Researcher: A phenylalanine on one of the target's strands lies within reach of all three CDRs of our nanobody. The target is an RNase H type-1 domain-containing protein from candidate division Zixibacteria.

Its sequence is: MECFFGSYERDGLGVDSKKMLVCFSIPKAGIAFKAPFDGEKMHTEYASLLTLLEFIELNQKLFKGKDLKIFGDNMELVKQINITRTCRYEFSELLKKALDYKQKYNFSLGWIPSDRNPSTTQLFD

The starting nanobody, numbered sequentially along its chain, is: QVQLVETGGGLVQPGGSLKLSCAASGSDSIIIGMGWYRQAPGKQRELVATMLRRFPTHSEDSVKGRFTISRDNAKNTVYLQMNSLKPEDTAVYYCNAAKVGRYSQEYWGQGTQVTVSS

Backbone model:
């Protein structure tokens, strides 16, 4: 089961750059989600990933017997989770939660180019 | 359709407290995000606080330490505990909900008035 997450800067031209959207998508399940989030891009990326993981946890029947393959377009985030296991101190609690989920569900996390990330390029209202 | 009903608004003195409630009904889908916006007369609607099902995602800087968002997921209800209220907090407070679907869907309540005046 391929799942995608990302962040999107709200198109508010002349509005503060901290106005973001948390996004995730599971195209084969016909699932999309977005929600407002004010904060840095990196904070929003963690929030998007953790929101997707909570959705998976609450809907485990949809994922039974399937490999979880999660993709994002932020290489720094992917490296923090897969390789360094470290981040800026502001995000340490979020990173810990992501690592706990990864151990529990044994999901893979991969990088994709932003123009191929359906969580941010498709299914917007 | 999702219906959102806000309660708990009113008139309070500066330094007082209010607790807003918003219950969501009419949905058989999981509502992942809930939150509060406010709009003062002549101003743009602004985000106050949002919460995903298990943790807050944002609070406005001017309300940090004074407002606390919480949620009862079994009742699809979100709360806003507002402490140390200031005249600047006077606004109509709107509940917002986001649910998962083929397209992301967003719902709004009709709003509840909060007035902070001596």
């Amino acid at each position: 089961m391929e799942c995608f997450f990302g962040s999107y800067e709200r198109d508010g031209l002349g509005v503060d750059s901290k106005k973001m959207l948390v996004c995730f998508s599971i195209p084969k399940a016909g699932i999309a989600f977005k929600a407002p989030f004010d904060g840095e891009k990196m904070h929003t990326e963690y929030a998007s990933l953790l929101t997707l993981l909570e959705f998976i946890e609450l809907n485990q029947k949809l994922f039974k017997g399937k490999d979880l393959k999660i993709f994002g377009d932020n290489m720094e985030l992917v490296k923090q989770i897969n390789i360094t296991r470290t981040c800026r101190y502001e995000f340490s609690e979020l990173l810990k939660k992501a690592l706990d989920y990864k151990q529990k569900y044994n999901f893979s996390l991969g990088w994709i180019p932003s123009d191929r990330n359906p969580s941010t390029t498709q299914l917007f209202d | 359709q999702v219906q959102l009903v806000e309660t708990g608004g009113g008139l309070v003195q500066p330094g007082g407290s209010l607790k807003l409630s918003c219950a969501a009904s009419g949905s058989d889908s999981i509502i992942i995000g809930m939150g509060w916006y406010r709009q003062a007369p002549g101003k743009q609607r602004e985000l106050v606080a949002t919460m995903l099902r298990r943790f807050p995602t944002h609070s406005e800087d001017s309300v940090k330490g004074r407002f606390t968002i919480s949620r009862d997921n079994a009742k699809n209800t979100v709360y806003l505990q507002m402490n140390s209220l200031k005249p600047e907090d006077t606004a109509v407070y709107y509940c917002n909900a986001a649910k998962v679907g083929r397209y992301s869907q967003e719902y709004w309540g009709q709003g509840t008035q909060v007035t902070v005046s001596s």

Modeller: That is target F33, flanked by a helix bearing T51, E54, F55 and L58, and a loop bearing F37 and D38. All structures and outcomes here are computed predictions about the interface, not measurements.

Researcher: Take I32D+R54T. Binder I32 rests on target F24, F33 and F55, and binder R54 forms a salt bridge with target E54.

Modeller: The mutant is a poorer predicted binder than the starting design, with no reliable placement on the target. A carboxylate among three aromatic rings is probably costly, though threonine also gives up the ion pair.

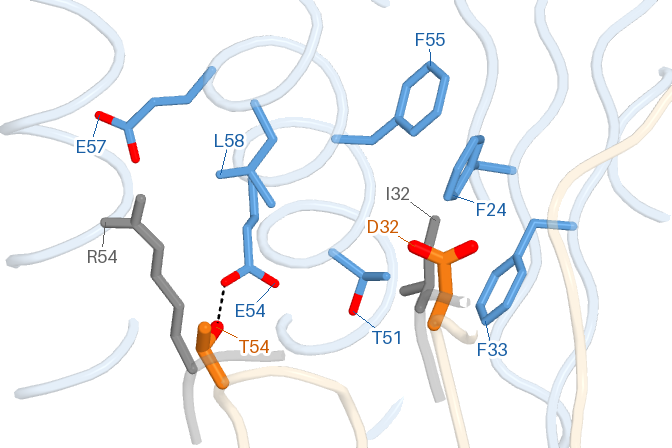
I32D+R54T near target F24, F33, E54 and F55, with old side chains gray, new ones orange and target residues blue. Dashes in these pictures mark polar contacts in a single prediction; the text goes by what most predictions agree on, which may be fewer bonds.

Researcher: What about I32L+Y103R? Binder I32 has those three rings, while Y103 only grazes target D125.

Modeller: Predicted affinity increases, making this the running best. L32 keeps the rings and adds target T51, and R103 forms a salt bridge with D125, although binder V100 loses target I31. Either a snugger hydrophobic fit or the charge pair could be responsible.

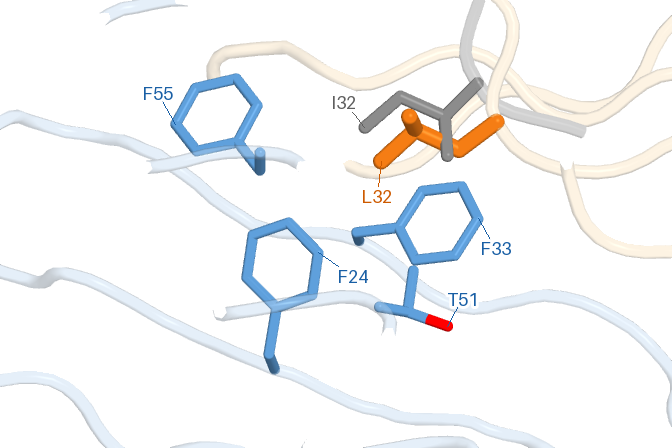
I32L among target F24, F33, T51 and F55.

Researcher: Next is R53L. Binder R53 lies against target E54 and L58 and pairs with the glutamate's charge.

Modeller: The modelled interaction gets weaker. Leucine retains only L58, binder R54 loses its own bridge to E54, and binder I30 shifts from target L58 to F55. Arginine seems to serve twice here, with a greasy stem for the leucine and a charged tip for the glutamate.

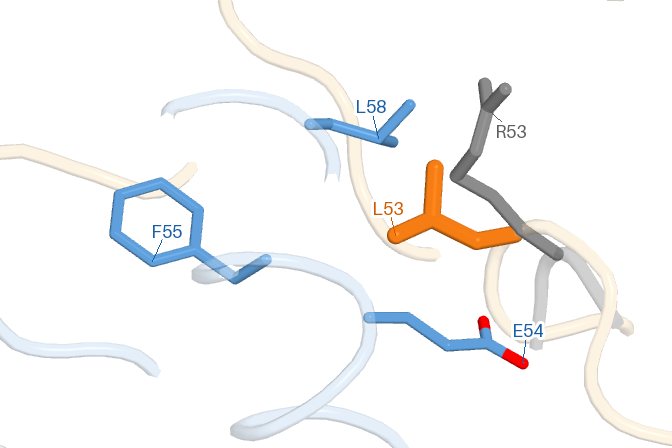
R53L beside target E54, F55 and L58.

Researcher: And L52Q+G101D? In the running best, binder L52 touches target F37, and G101 makes a backbone-to-backbone hydrogen bond with target A32.

Modeller: That mutant is far inferior by the score, and its binding mode is uncertain. Glutamine brings a polar group to a hydrophobic surface, and aspartate may crowd the backbone pairing. Their effects cannot be separated.

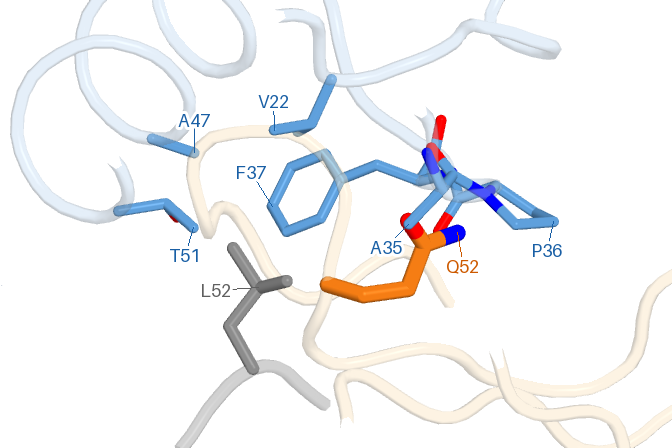
L52Q near target V22, F37 and T51, with the mutant superimposed on the earlier design's pose.

Researcher: How does T57S+A98N fare? Binder T57 currently has no consistent contact, and A98 sits on target F33 and A35.

Modeller: The pair is predicted to stabilize the complex greatly and becomes the running best. S57 lies against target F37 and hydrogen-bonds to the backbone of D38, while N98 keeps alanine's partners. Binder F55 gains target F37 and V100 regains target I31, though R103 loses its salt bridge. The smaller serine may let CDR2 settle closer, but either mutation could contribute.

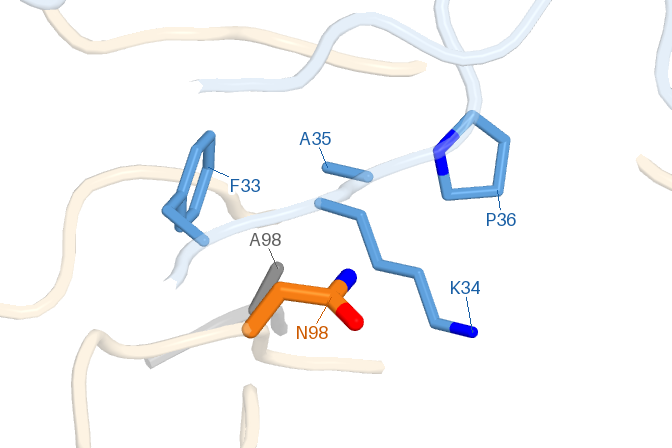
A98N beside target F33, K34, A35 and P36.

Researcher: Consider L52I+R54I. Binder L52 now touches target V22, F33 and F37, and R54 has its bridge to target E54.

Modeller: Predicted affinity decreases. I52 trades F33 for target A35 and T51. I54 touches target L50 and E54, with a backbone hydrogen bond replacing the bridge. Binder S57 comes off F37 as T50 meets it, and binder E60 approaches the like-charged target D38. Hydrophobicity alone apparently cannot preserve the fit of CDR2.

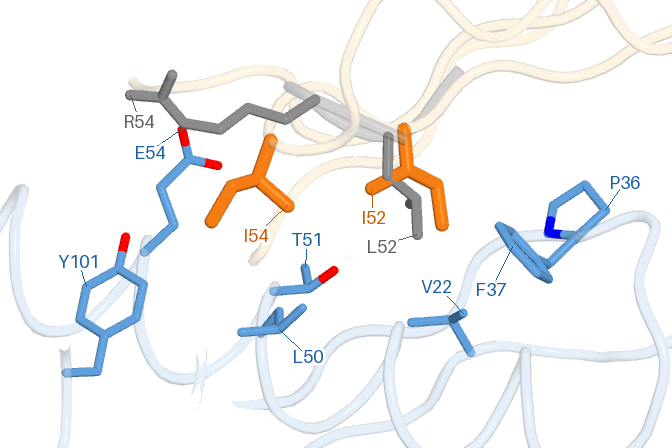
L52I+R54I near target V22, F37, L50, T51 and E54.

Researcher: What happens with L32F? Binder L32 is surrounded by target F24, F33, T51 and F55.

Modeller: It is inferior to the running best by the score. The ring reaches target E54 and L58 but leaves F24, and binder V100 loses target I31. Phenylalanine may be too bulky to sit where leucine does.

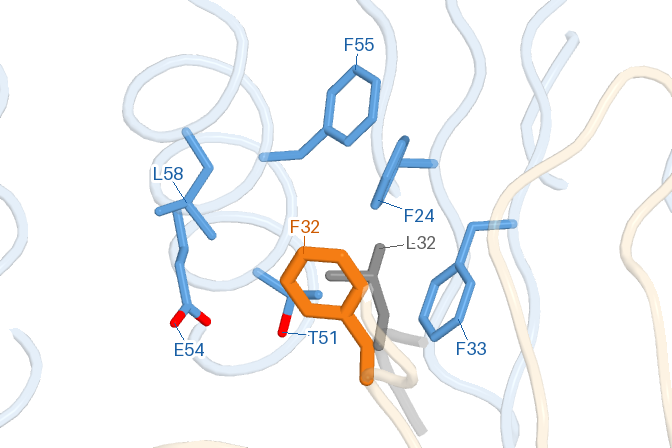
L32F with target F24, F33, T51, E54, F55 and L58.

Researcher: Then I30L+G33S. Binder I30 leans on target L58, and binder G33 is scarcely in contact with target F33.

Modeller: Together they are predicted to destabilize the complex. L30 moves over to target F55, and S33 merely brushes target F33 and A35. Losing L58 could matter, as could adding a side chain where glycine had none.

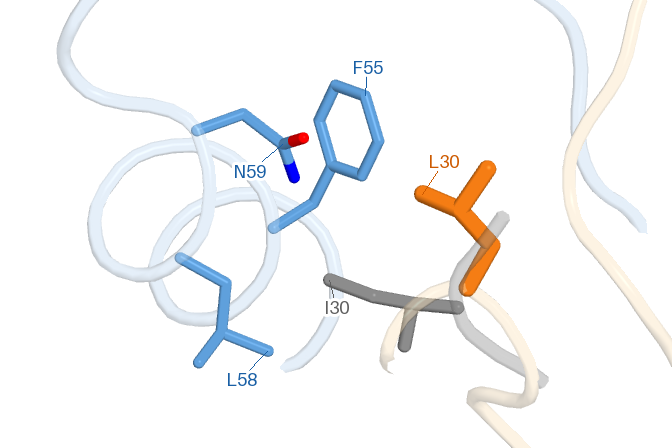
I30L near target F55, L58 and N59.

Researcher: And S57V alone? Binder S57 touches target F37 and bonds to the backbone of D38.

Modeller: The modelled interaction gets weaker. Valine holds no lasting contact, and binder V100 loses target F24, although binder L47 meets target K19. Valine lacks the hydroxyl and is branched like the earlier threonine, so both polarity and small size probably count.

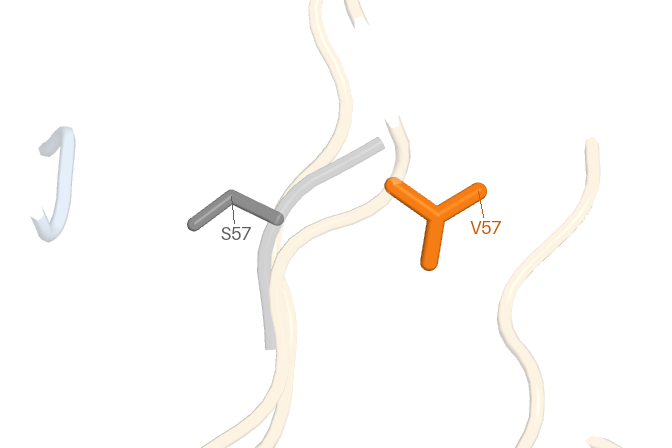
S57V, with the old binder superimposed on the new pose and no target residue near enough to draw.

Researcher: Now L32N, replacing the binder leucine that touches target F24, F33, T51 and F55.

Modeller: This makes a poorer predicted binder. Asparagine keeps only F33, binder S57 slips off target F37, and binder E60 nears target D38. Since asparagine is roughly leucine's size, its polarity is the likely problem.

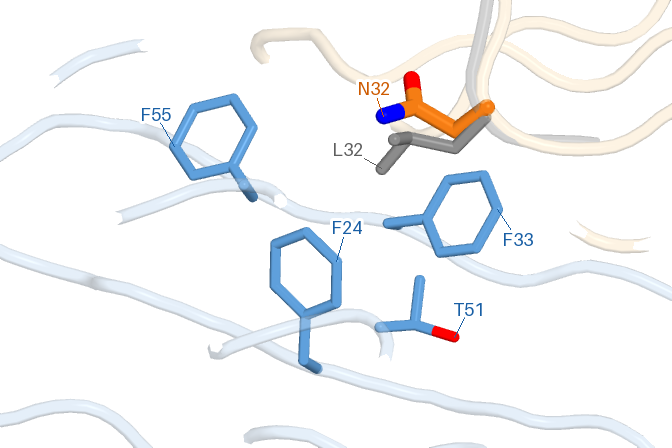
L32N among target F24, F33, T51 and F55.

Researcher: What of N98A+R103Y? Binder N98 rests on target F33 and A35, and R103 at this stage just skims target A32.

Modeller: Predicted affinity decreases sharply. A98 touches only F33, Y103 lies against target D125, and binder V100 loses target F24 and I31. At least one of the replaced residues seems to help seat CDR3, but this mutant cannot say which.

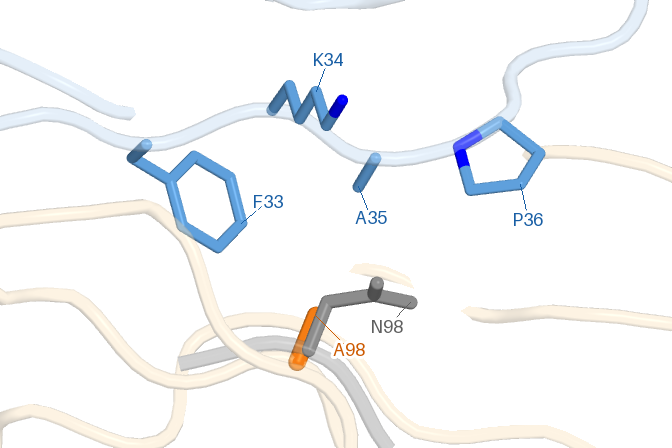
N98A beside target F33, K34, A35 and P36.

Researcher: Take S57R+S104T. Binder S57 engages target F37 and D38, while S104 touches target F33 and K34 and hydrogen-bonds to the backbone of K34.

Modeller: The modelled interaction gets much weaker. R57 finds no stable partner despite the acidic D38, and T104 hardly reaches K34. Both bonds to the target backbone disappear, suggesting that larger side chains fit these spots badly.

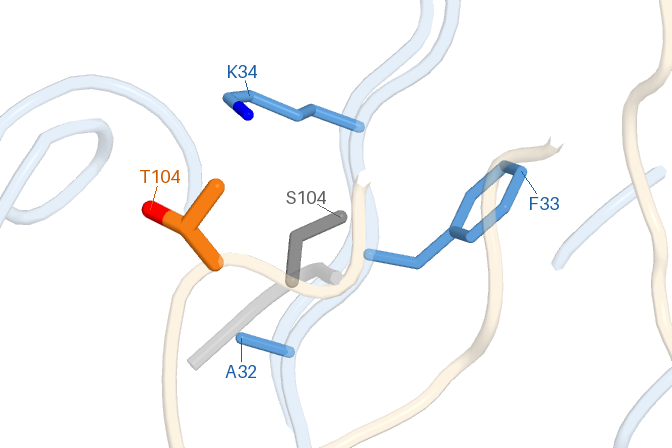
S104T near target A32, F33 and K34.

Researcher: How about G33D? That binder glycine has only a glancing contact with target F33.

Modeller: By the score, it is inferior. Aspartate presses on target F33 and A35, and binder H58 gains a hydrogen bond to target D38. The added contacts probably fail to repay placing a charge against nonpolar residues.

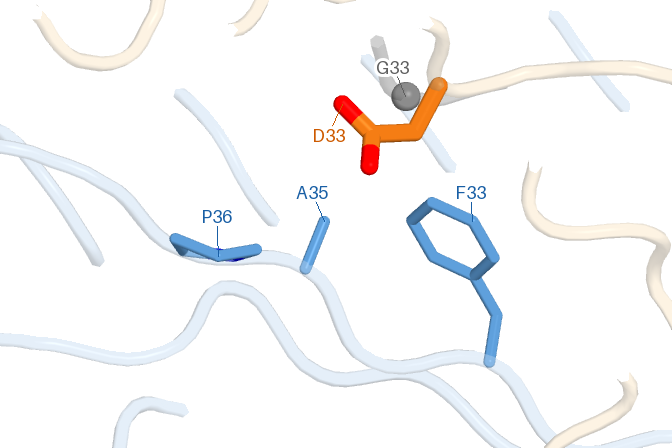
G33D beside target F33, A35 and P36.

Researcher: Next is R54H. Binder R54 lies against target E54 and forms a salt bridge with it.

Modeller: The mutant is a better predicted binder and takes over as the running best. Histidine hydrogen-bonds to E54, so a salt bridge is not required here. With binder R53 already pairing with that glutamate, a compact polar partner may suffice, though the contacts don't fully explain the gain.

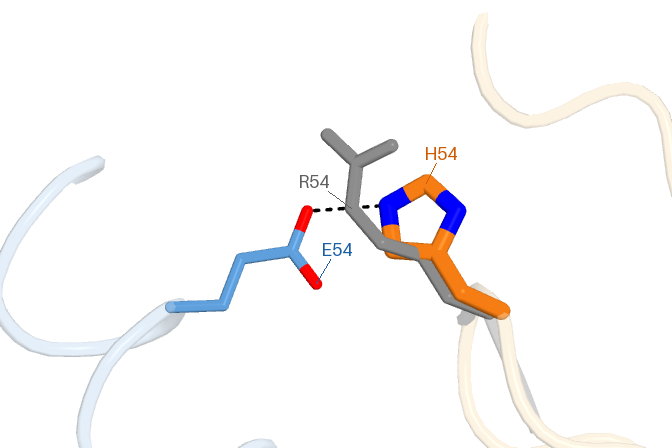
R54H next to target E54.

Researcher: And P56V+K99Y? Binder P56 lightly touches target F37 and H43, and K99 does the same with target A32 and F33.

Modeller: They are predicted to destabilize the complex severely. V56 only grazes F37, and Y99 has no persistent contact. Binder S57 and H58 gain bonds to target D38, but binder T50 loses target P36 and binder F55 loses target F37. The original residues may support loop shape more than they grip the target.

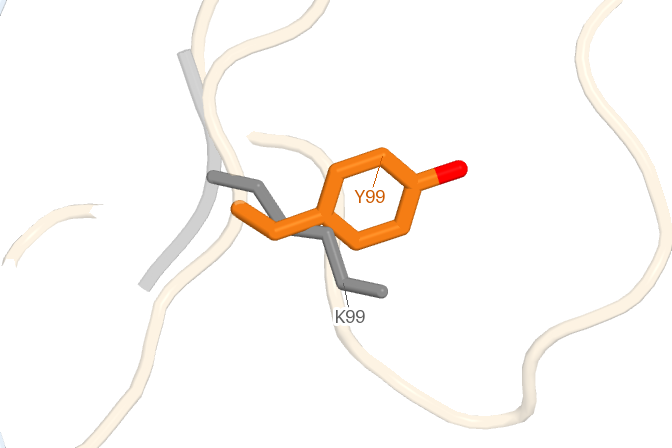
K99Y, with no target residue close enough to be shown.

Researcher: What about L32I+R53K? Binder L32 contacts target F24, F33, T51 and F55, and R53 touches target L58 and bridges to E54.

Modeller: This is a far poorer predicted binder. I32 keeps only F33 and F55, and K53 touches both partners without the bridge. Binder F55 and H58 gain contacts, but I30 loses target L58, and T50 and S57 lose their bonds to the target backbone. Even conservative swaps can apparently unsettle the fit, though neither is isolated here.

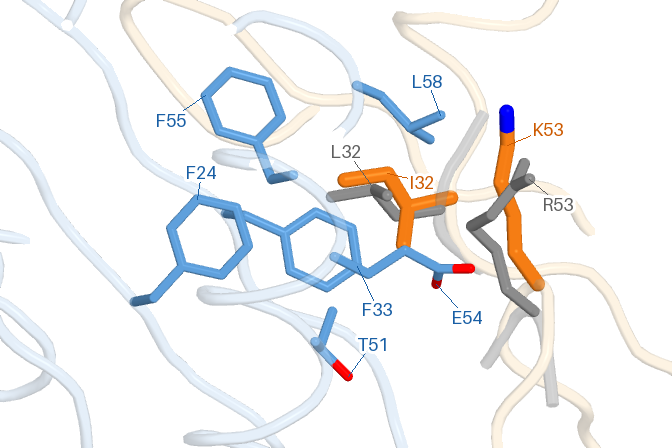
L32I+R53K among target F24, F33, T51, E54, F55 and L58.

Researcher: Which design is best overall?

Modeller: The one carrying I32L+R54H+T57S+A98N+Y103R. It is far superior to the start by the score, and its interface is confidently predicted.

Its sequence is: QVQLVETGGGLVQPGGSLKLSCAASGSDSIILGMGWYRQAPGKQRELVATMLRHFPSHSEDSVKGRFTISRDNAKNTVYLQMNSLKPEDTAVYYCNANKVGRRSQEYWGQGTQVTVSS

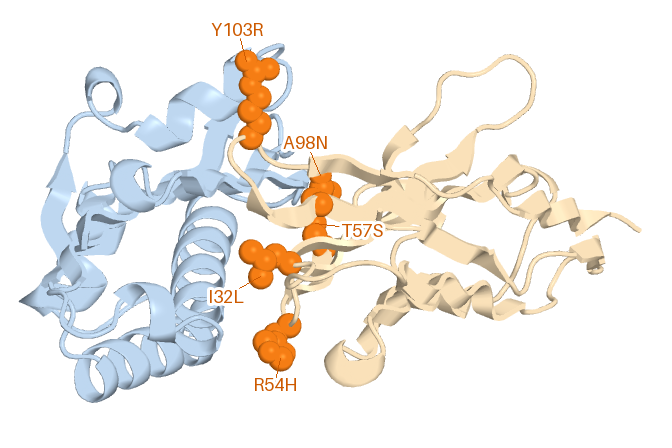
The final complex, with the target pale blue, the binder pale orange and side chains that differ from the start as orange spheres.

Researcher: So what does this target want from a binder?

Modeller: The predictions favor aliphatic side chains on its aromatic patch. Binder L32 and V100 cover target F24, F33 and F55, while L52 spans target V22, F33 and F37. Beside them, binder I30 meets target L58, and binder F55 meets target F37, L50 and L94.

Around that core they favor well-placed polar groups. Binder R53 and H54 serve target E54, and R103 can pair with target D125, although that bridge comes and goes. Binder T50, S57, G101 and S104 bond to the target backbone at P36, D38, A32 and K34 respectively. N98 rests on target F33 and A35, though its separate contribution is unknown.

On the binder, the predictions argue against polar or aromatic residues at 32, charge at 33, losing arginine at 53, and anything bulkier than serine at 57.